The target is a YgjP-like metallopeptidase domain-containing protein from Prevotellaceae: MRFYITPEFSITTDLLQLHIQLQTQKEVAQVKGILGDVTLLLPGSFDFEQETKQEWLNKVIVEILRNQCKYLISPIVQERSSSAGVELKRVTYKDVNSRWGSCSSLGNVNFNVWLLLAPRELVDYVVCHELAHLKEMNHSSNFWLEVDRIMCSKAGSSKVLDKRMNKFAKTLRALGRYR

The starting design is a 65-residue minibinder: MEELELEIEIPIPNKSDEEAIKNPKKKKIIETKTDDGDKKEIYYLNKKGEWVPFMKMITKRRKKK

Structure prediction before any mutation:
Amino acid sequence: MRFYITPEFSITTDLLQLHIQLQTQKEVAQVKGILGDVTLLLPGSFDFEQETKQEWLNKVIVEILRNQCKYLISPIVQERSSSAGVELKRVTYKDVNSRWGSCSSLGNVNFNVWLLLAPRELVDYVVCHELAHLKEMNHSSNFWLEVDRIMCSKAGSSKVLDKRMNKFAKTLRALGRYR
Amino acid sequence: MEELELEIEIPIPNKSDEEAIKNPKKKKIIETKTDDGDKKEIYYLNKKGEWVPFMKMITKRRKKK
Repeated sequence: MRFYITPEFSITTDLLQLHIQLQTQKEVAQVKGILGDVTLLLPGSFDFEQETKQEWLNKVIVEILRNQCKYLISPIVQERSSSAGVELKRVTYKDVNSRWGSCSSLGNVNFNVWLLLAPRELVDYVVCHELAHLKEMNHSSNFWLEVDRIMCSKAGSSKVLDKRMNKFAKTLRALGRYR
Repeated sequence: MEELELEIEIPIPNKSDEEAIKNPKKKKIIETKTDDGDKKEIYYLNKKGEWVPFMKMITKRRKKK
């Protein structure tokens, strides 16, 4: 996932607002704000047109997202793990191209940092999806019932949200195709 | 009610440091708990064997007024 970042770049989603401002008082980049509402401050002299600066900015954005995931997604994970009656060993947030999350049988759960951009309902679905893997490794009918149970939803709700998540994923990849 | 305040300082890399950040030999992360929050520092190892700073993150818990 990679964006072309300009001073007008922003993230405005259910969980996160991120905006860019230019500053004249410091020659370093800064991020300031509160949980879920942050500003990336860049020097007014910053050259957005340099490819190496774009590569750097995208790495900066990933680390901001990872930090915010720790505080914005982890409470959802904790709430749903309690509802699922499972105990997790470790929750981490990674930038990967292939999936929104993964879960090992040992209780190591990983989520994609870009999940933070999804609507809250889809974030909740992905969390419950990975937690269901602690009981059902395959995507059988029992797996989807387990996701529905952890979500506290009617049977079939998880499959509807899975389709919506696939559509969101396609939209996000199209927006993040800059290379 | 507590607010989580975030302050991150990120040095703008010079040309040689950009390569270390793009294609690092190794990555080092130092995490420290503080009295009121967390501190996280990220470094990349360049070809000269020097650790280039990438990011220093400070998260603080503050009471609302």

The site combines a target strand, Ala29 to Ile34, with a helical surface running from Thr52 to Tyr71. The binder's first strand pairs with the target strand through backbone hydrogen bonds, while its helix and remaining strands face the helical surface. Every structure and binding change here comes from a computational model of the interface, and none is measured.

The first variant changes the binder's isoleucine 21 to tryptophan, at a helix position resting against the target's Trp56 and Lys59. In the prediction, this seems to hurt binding. The model cannot place the binder reliably, perhaps because the large ring does not fit there.

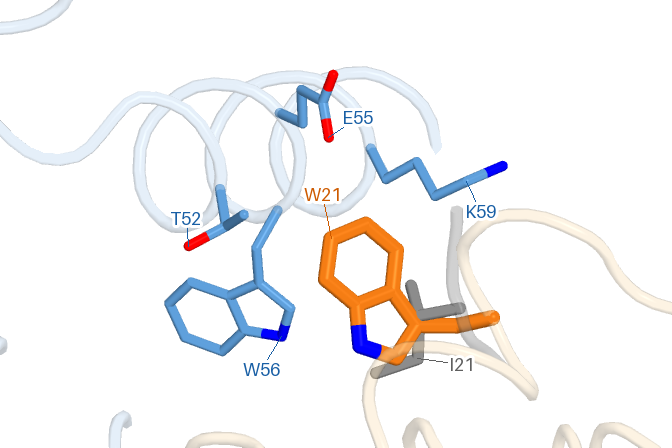
Isoleucine 21 to tryptophan near the target's Thr52, Glu55, Trp56 and Lys59, with the old side chain gray, the new one orange and target residues blue. Dashes in these pictures mark polar contacts in a single prediction; the description keeps to bonds found in a majority of the models.

Binder proline 11 to glutamate alters a loop residue that only grazes the target's Val28 and Trp56. The predicted effect is affinity-reducing. Again no dependable complex emerges, so there are no contacts to explain the loss.

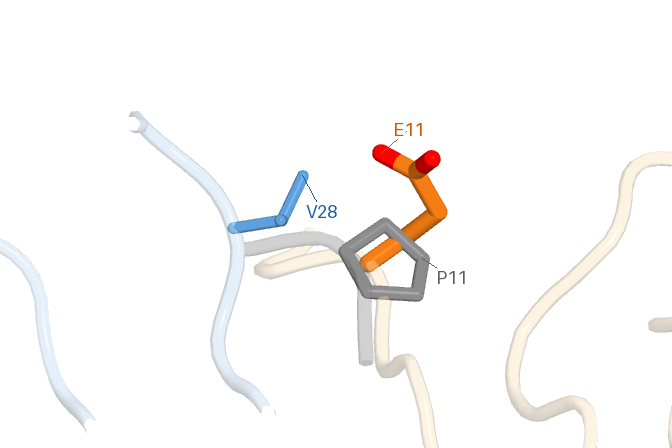
Proline 11 to glutamate beside the target's Val28.

Next come lysine 22 to arginine and leucine 45 to glutamine. The binder's Lys22 forms a salt bridge with the target's Glu55, while Leu45 makes no lasting contact. As modeled, the pair appears to enhance binding, and both are carried forward. Arginine keeps the bridge and glutamine stays off the target, so the contacts offer no clear reason for the gain.

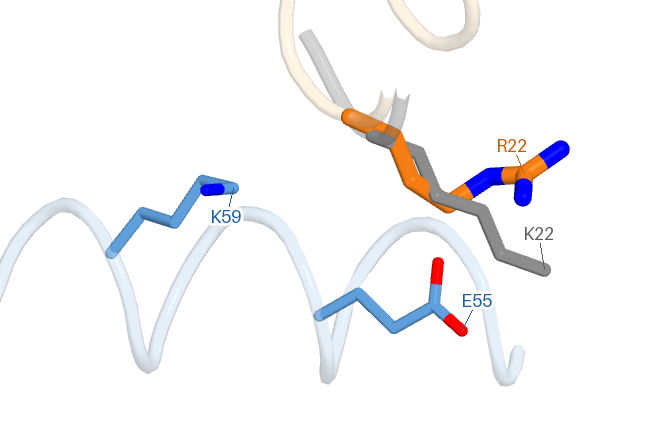
Lysine 22 to arginine with the target's Glu55 and Lys59.

Isoleucine 8 to tyrosine arrives with isoleucine 21 to arginine. The binder's Ile8 pairs with and leans on the target's Val31, and Ile21 meets Trp56 and Lys59. Against the best design so far, this seems to hurt predicted binding badly. Tyrosine reaches the target's Ile64 and hydrogen-bonds to Asn67, but arginine trades its nonpolar contacts for a backbone hydrogen bond to Lys59. Losing that cover on Trp56 may outweigh the additions.

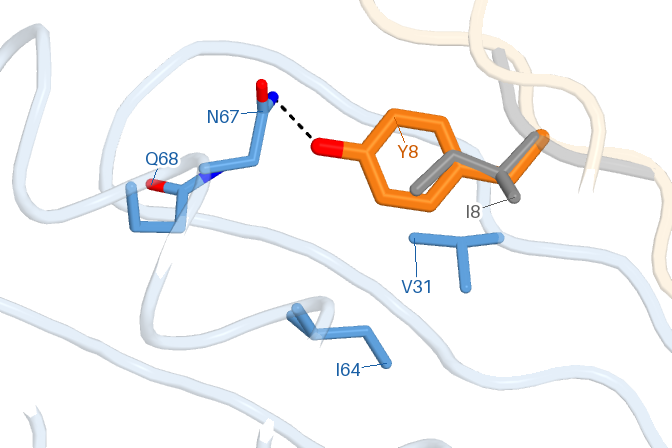
Isoleucine 8 to tyrosine among the target's Val31, Ile64, Asn67 and Gln68.

Another variant combines leucine 4 to isoleucine, isoleucine 12 to valine and aspartate 38 to phenylalanine. Binder Leu4 touches the target's Leu35 and Tyr71, Ile12 nestles among Val28, Ala29, Pro43, Phe46 and Trp56, and binder Asp38 hydrogen-bonds to Tyr71. The set is computed to be strongly affinity-reducing. Position 4 keeps its partners, the shorter valine loses Ala29, and phenylalanine gives up the hydrogen bond. Either loss could contribute.

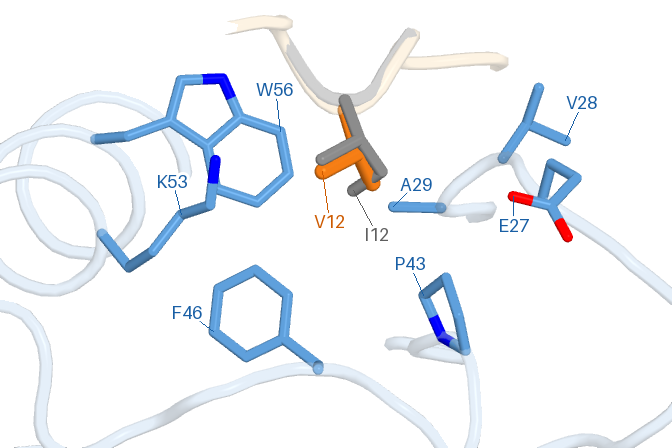
Isoleucine 12 to valine with the target's Glu27, Val28, Ala29, Pro43, Phe46, Lys53 and Trp56.

Leucine 6 to isoleucine changes a first-strand residue that pairs with the target's Gly33 and touches Asn67. The modeled replacement appears to enhance binding greatly, and it is kept. The backbone pairing stays, while the side chain now meets the target's Ile34 and Val38. These nonpolar neighbors probably suit it better, and isoleucine's branching near the backbone generally favors strands.

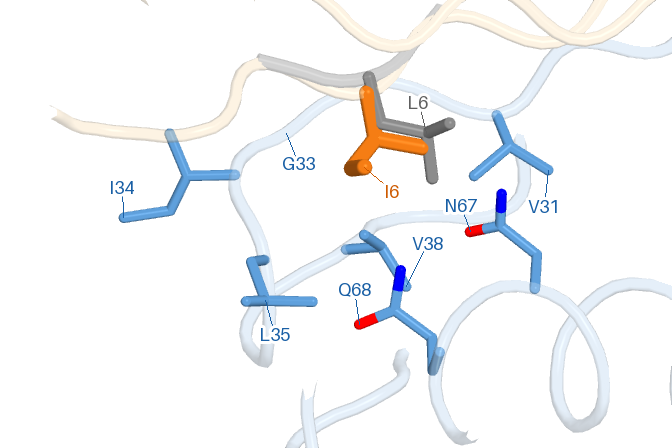
Leucine 6 to isoleucine with the target's Val31, Gly33, Ile34, Leu35, Val38, Asn67 and Gln68.

Proline 11 to phenylalanine revisits the loop residue that brushes the target's Trp56. This seems to matter little for predicted binding, and proline stays. A backbone hydrogen bond to Trp56 appears, but binder Ile12 loses Phe46 and Pro13 loses its bond to Lys53. Gains and losses may cancel.

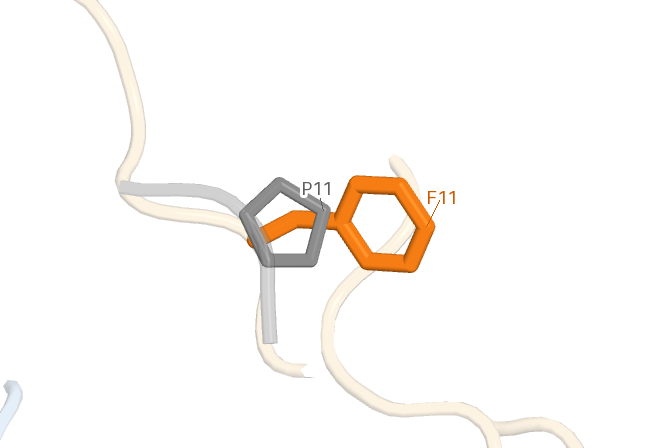
Proline 11 to phenylalanine, with no target residue near enough to draw.

Glutamate 9 to aspartate shortens a strand residue in faint contact with the target's Ala29. The prediction is roughly affinity-neutral, so glutamate remains. Aspartate hydrogen-bonds to the target's Gln30, but such a bond may be worth little when water can supply the same.

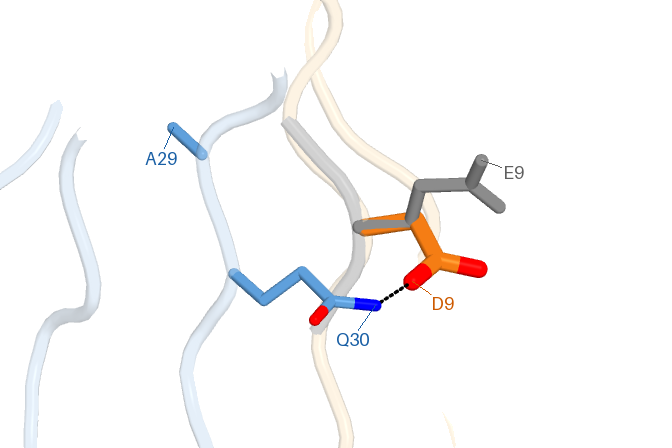
Glutamate 9 to aspartate beside the target's Ala29 and Gln30.

Leucine 4 to isoleucine returns, now with tyrosine 44 to lysine. Binder Leu4 lies against Leu35 and Tyr71, and Tyr44 skims the target's Lys59. In the model, the pair appears to impair binding severely. Isoleucine keeps the same partners, while the new lysine puts a positive charge near Lys59. Repulsion is plausible, though isoleucine 4 has now featured in two large drops and may share responsibility.

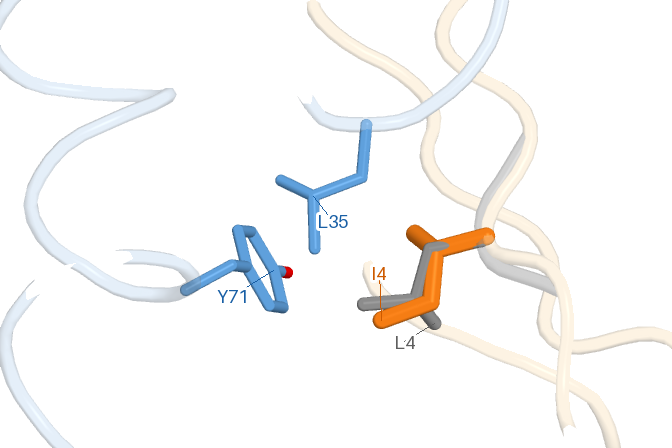
Leucine 4 to isoleucine with the target's Leu35 and Tyr71.

The next variant changes isoleucine 8 to glycine, isoleucine 10 to leucine and isoleucine 21 to lysine. Binder Ile8 touches the target's Val31, Ile10 touches Ala29, Trp56 and Val60, and Ile21 touches Trp56 and Lys59. Predicted binding seems to suffer heavily. Leucine adds Gln30 and Val31, but glycine retains only its backbone pairing and lysine loses hold of the target. Those lost nonpolar contacts, and glycine's flexibility within a strand, are likely costs.

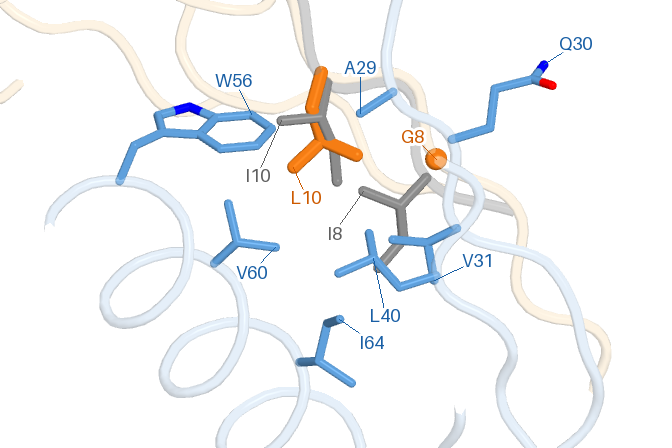
Isoleucine 10 to leucine and isoleucine 8 to glycine with the target's Ala29, Gln30, Val31, Leu40, Trp56, Val60 and Ile64.

Glutamate 7 to phenylalanine joins isoleucine 8 to methionine and phenylalanine 54 to leucine. Binder Glu7 grazes the target's Val31 and Lys32, Ile8 rests on Val31, and Phe54 spans Trp56, Lys59, Val60 and Glu63. The computed result is sharply affinity-reducing. Phe7 meets Gln30 and Lys32, and Met8 extends to Ile64 and Asn67, but Leu54 only skims Trp56 and Glu63. The missing ring is a reasonable suspect.

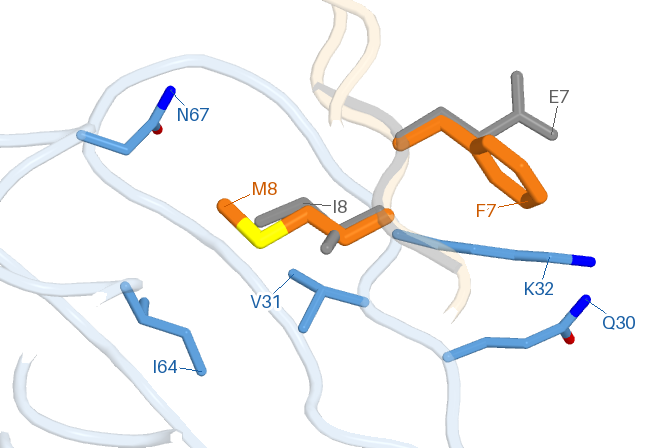
Isoleucine 8 to methionine and glutamate 7 to phenylalanine with the target's Gln30, Val31, Lys32, Ile64 and Asn67.

Leucine 4 to methionine is tried alone, at the contact with the target's Leu35 and Tyr71. As modeled, it appears to leave binding about the same, and leucine stays. Methionine keeps both contacts and the backbone pairing, suggesting that a flexible nonpolar chain can do the same job.

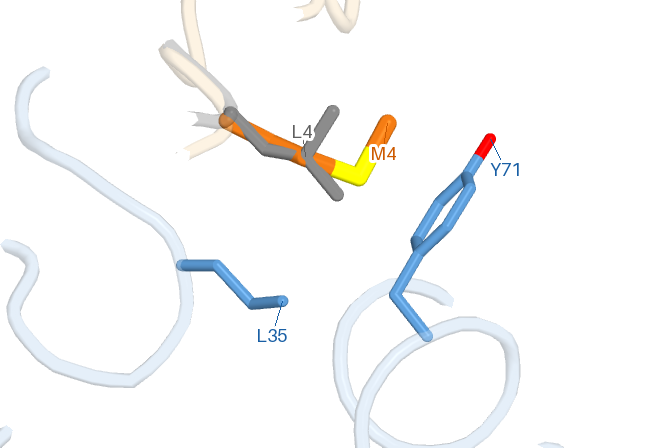
Leucine 4 to methionine with the target's Leu35 and Tyr71.

Then come leucine 4 to aspartate, isoleucine 10 to histidine and lysine 27 to valine. Binder Leu4 meets Leu35 and Tyr71, Ile10 meets Ala29, Trp56 and Val60, and Lys27 lightly touches the target's Glu63. Together they seem to hurt predicted binding substantially. Aspartate loses Tyr71, histidine loses the side-chain contact with Ala29, and valine finds no partner. Polar groups in two largely nonpolar spots probably fit poorly.

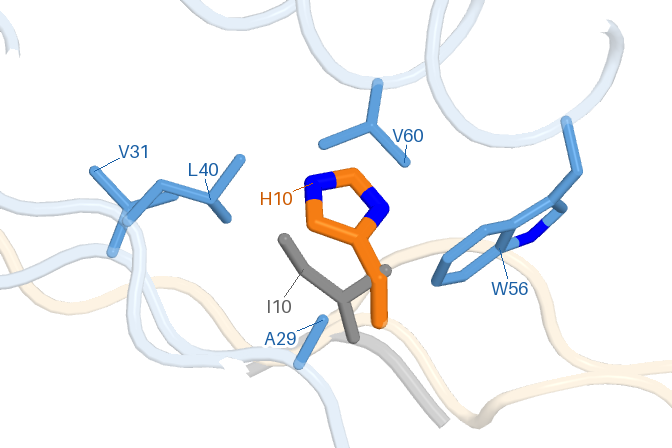
Isoleucine 10 to histidine with the target's Ala29, Val31, Leu40, Trp56 and Val60.

Glutamate 7 to valine is combined with isoleucine 10 to arginine and isoleucine 12 to lysine. Binder Glu7 brushes Val31 and Lys32, while both isoleucines sit in the nonpolar patch around the target's Trp56. The prediction is strongly affinity-reducing. No trustworthy bound arrangement is found, possibly because burying positive charges in that patch is costly.

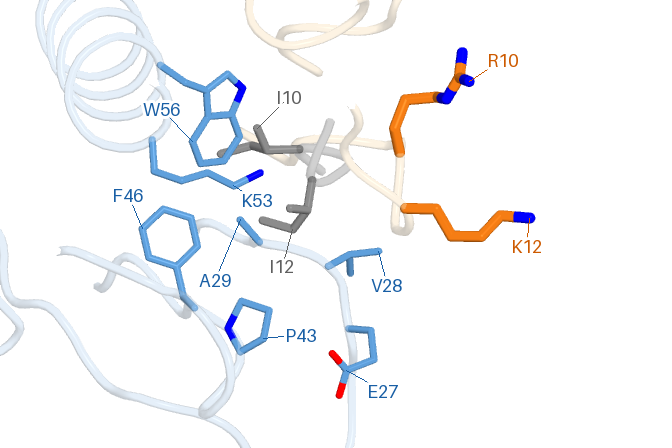
Isoleucine 12 to lysine and isoleucine 10 to arginine, overlaid on the earlier design's pose, with the target's Glu27, Val28, Ala29, Pro43, Phe46, Lys53 and Trp56.

Isoleucine 21 to methionine and phenylalanine 54 to lysine change binder residues that both touch the target's Trp56 and Lys59, with Phe54 also covering Val60 and Glu63. The modeled pair appears to impair binding greatly. Methionine just reaches Trp56, lysine makes no consistent contact, and binder Ile42 and Met55 lose Glu63 and Val60, respectively. The grip on the target helix apparently loosens.

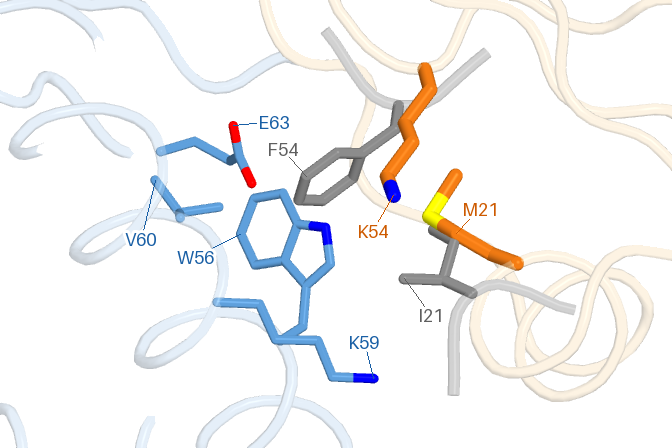
Phenylalanine 54 to lysine and isoleucine 21 to methionine with the target's Trp56, Lys59, Val60 and Glu63.

Glutamate 18 to asparagine accompanies phenylalanine 54 to leucine. Binder Glu18 hydrogen-bonds to the target's Thr52 and forms a salt bridge with Lys53, while Phe54 lies across the target helix. This seems to hurt predicted binding a great deal. Asparagine merely rests on Thr52, and leucine again makes only faint contact. Both the lost charge pair and the lost ring could matter.

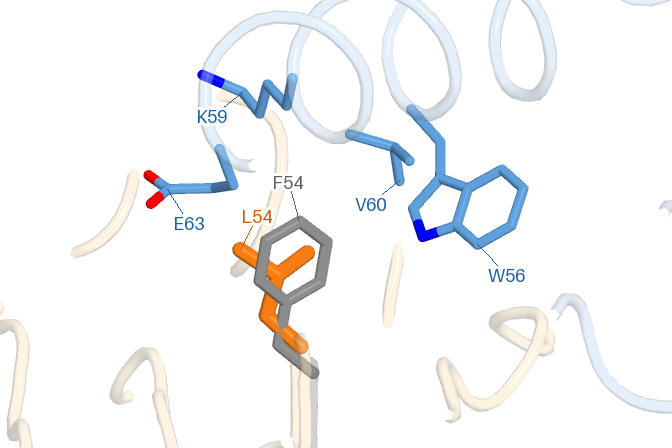
Phenylalanine 54 to leucine with the target's Trp56, Lys59, Val60 and Glu63.

Another variant brings glutamate 7 to aspartate, isoleucine 10 to alanine and threonine 59 to valine. Binder Glu7 grazes Val31 and Lys32, Ile10 touches Ala29, Trp56 and Val60, and binder Thr59 lies against Tyr71. The set is computed to be affinity-enhancing, and all three are carried forward. Aspartate forms a salt bridge with the target's Lys32, alanine keeps the backbone pairing and Trp56, and valine offers Tyr71 a wholly nonpolar surface. The bridge may help, but no replacement can take sole credit.

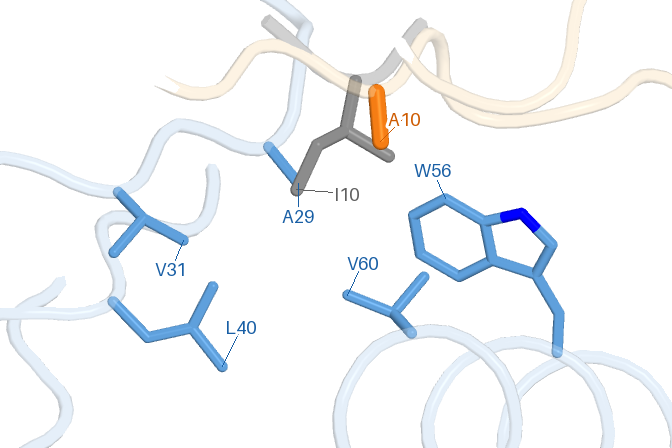
Isoleucine 10 to alanine with the target's Ala29, Val31, Leu40, Trp56 and Val60.

Isoleucine 12 to alanine comes with isoleucine 42 to threonine. Binder Ile12 now sits among the target's Val28, Pro43, Phe46, Lys53 and Trp56, and Ile42 touches Glu63. In the model, the pair appears to impair binding severely. Alanine only brushes Glu27, Val28 and Trp56, and threonine loses Glu63. An underfilled pocket is a likely contributor.

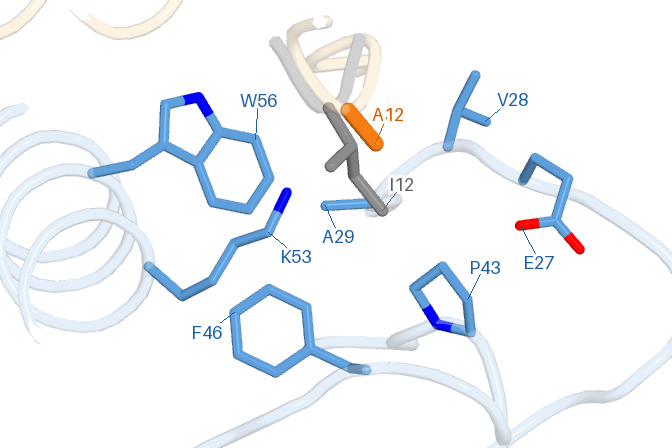
Isoleucine 12 to alanine with the target's Glu27, Val28, Ala29, Pro43, Phe46, Lys53 and Trp56.

The best design overall carries Ile6, Asp7, Ala10, Arg22, Gln45 and Val59. Its interface is modeled with confidence, and its predicted binding is far better than the start's: MEELEIDIEAPIPNKSDEEAIRNPKKKKIIETKTDDGDKKEIYYQNKKGEWVPFMKMIVKRRKKK

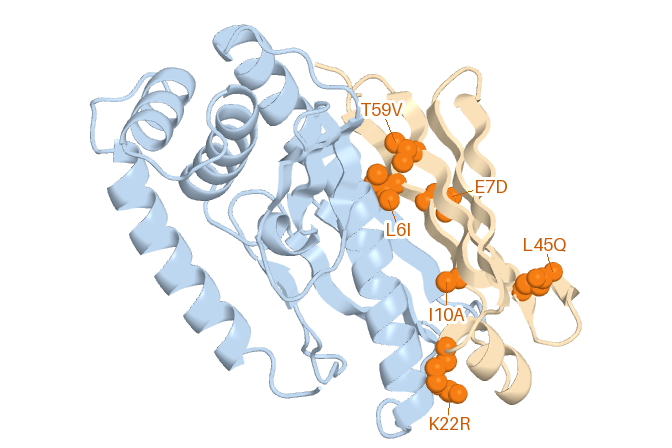
The final complex, with the target pale blue, the binder pale orange and side chains that differ from the start as orange spheres.

For this target, the predictions favor a binder strand whose positions 4, 6, 8 and 10 pair with the target's Leu35, Gly33, Val31 and Ala29. They favor leucine or methionine at 4 and isoleucine at 6, the clearest individual gain. Isoleucine remains the choice at 8, while alanine suffices at 10 in the final combination.

Around the target's Trp56, they favor isoleucine at binder positions 12 and 21 and phenylalanine at 54. Every variant altering one of these fares worse, although most carry other replacements too. At the edges, the favored design sets Asp7 against the target's Lys32, Glu18 against Lys53 and Arg22 against Glu55, with binder Asp38 and Val59 meeting Tyr71.

The predictions argue against charges in the nonpolar core, smaller side chains at 12 or 54, tryptophan at 21, glutamate at 11 and, more tentatively, a positive charge beside the target's Lys59. They give little reason to add new contacts at the expense of those around Trp56.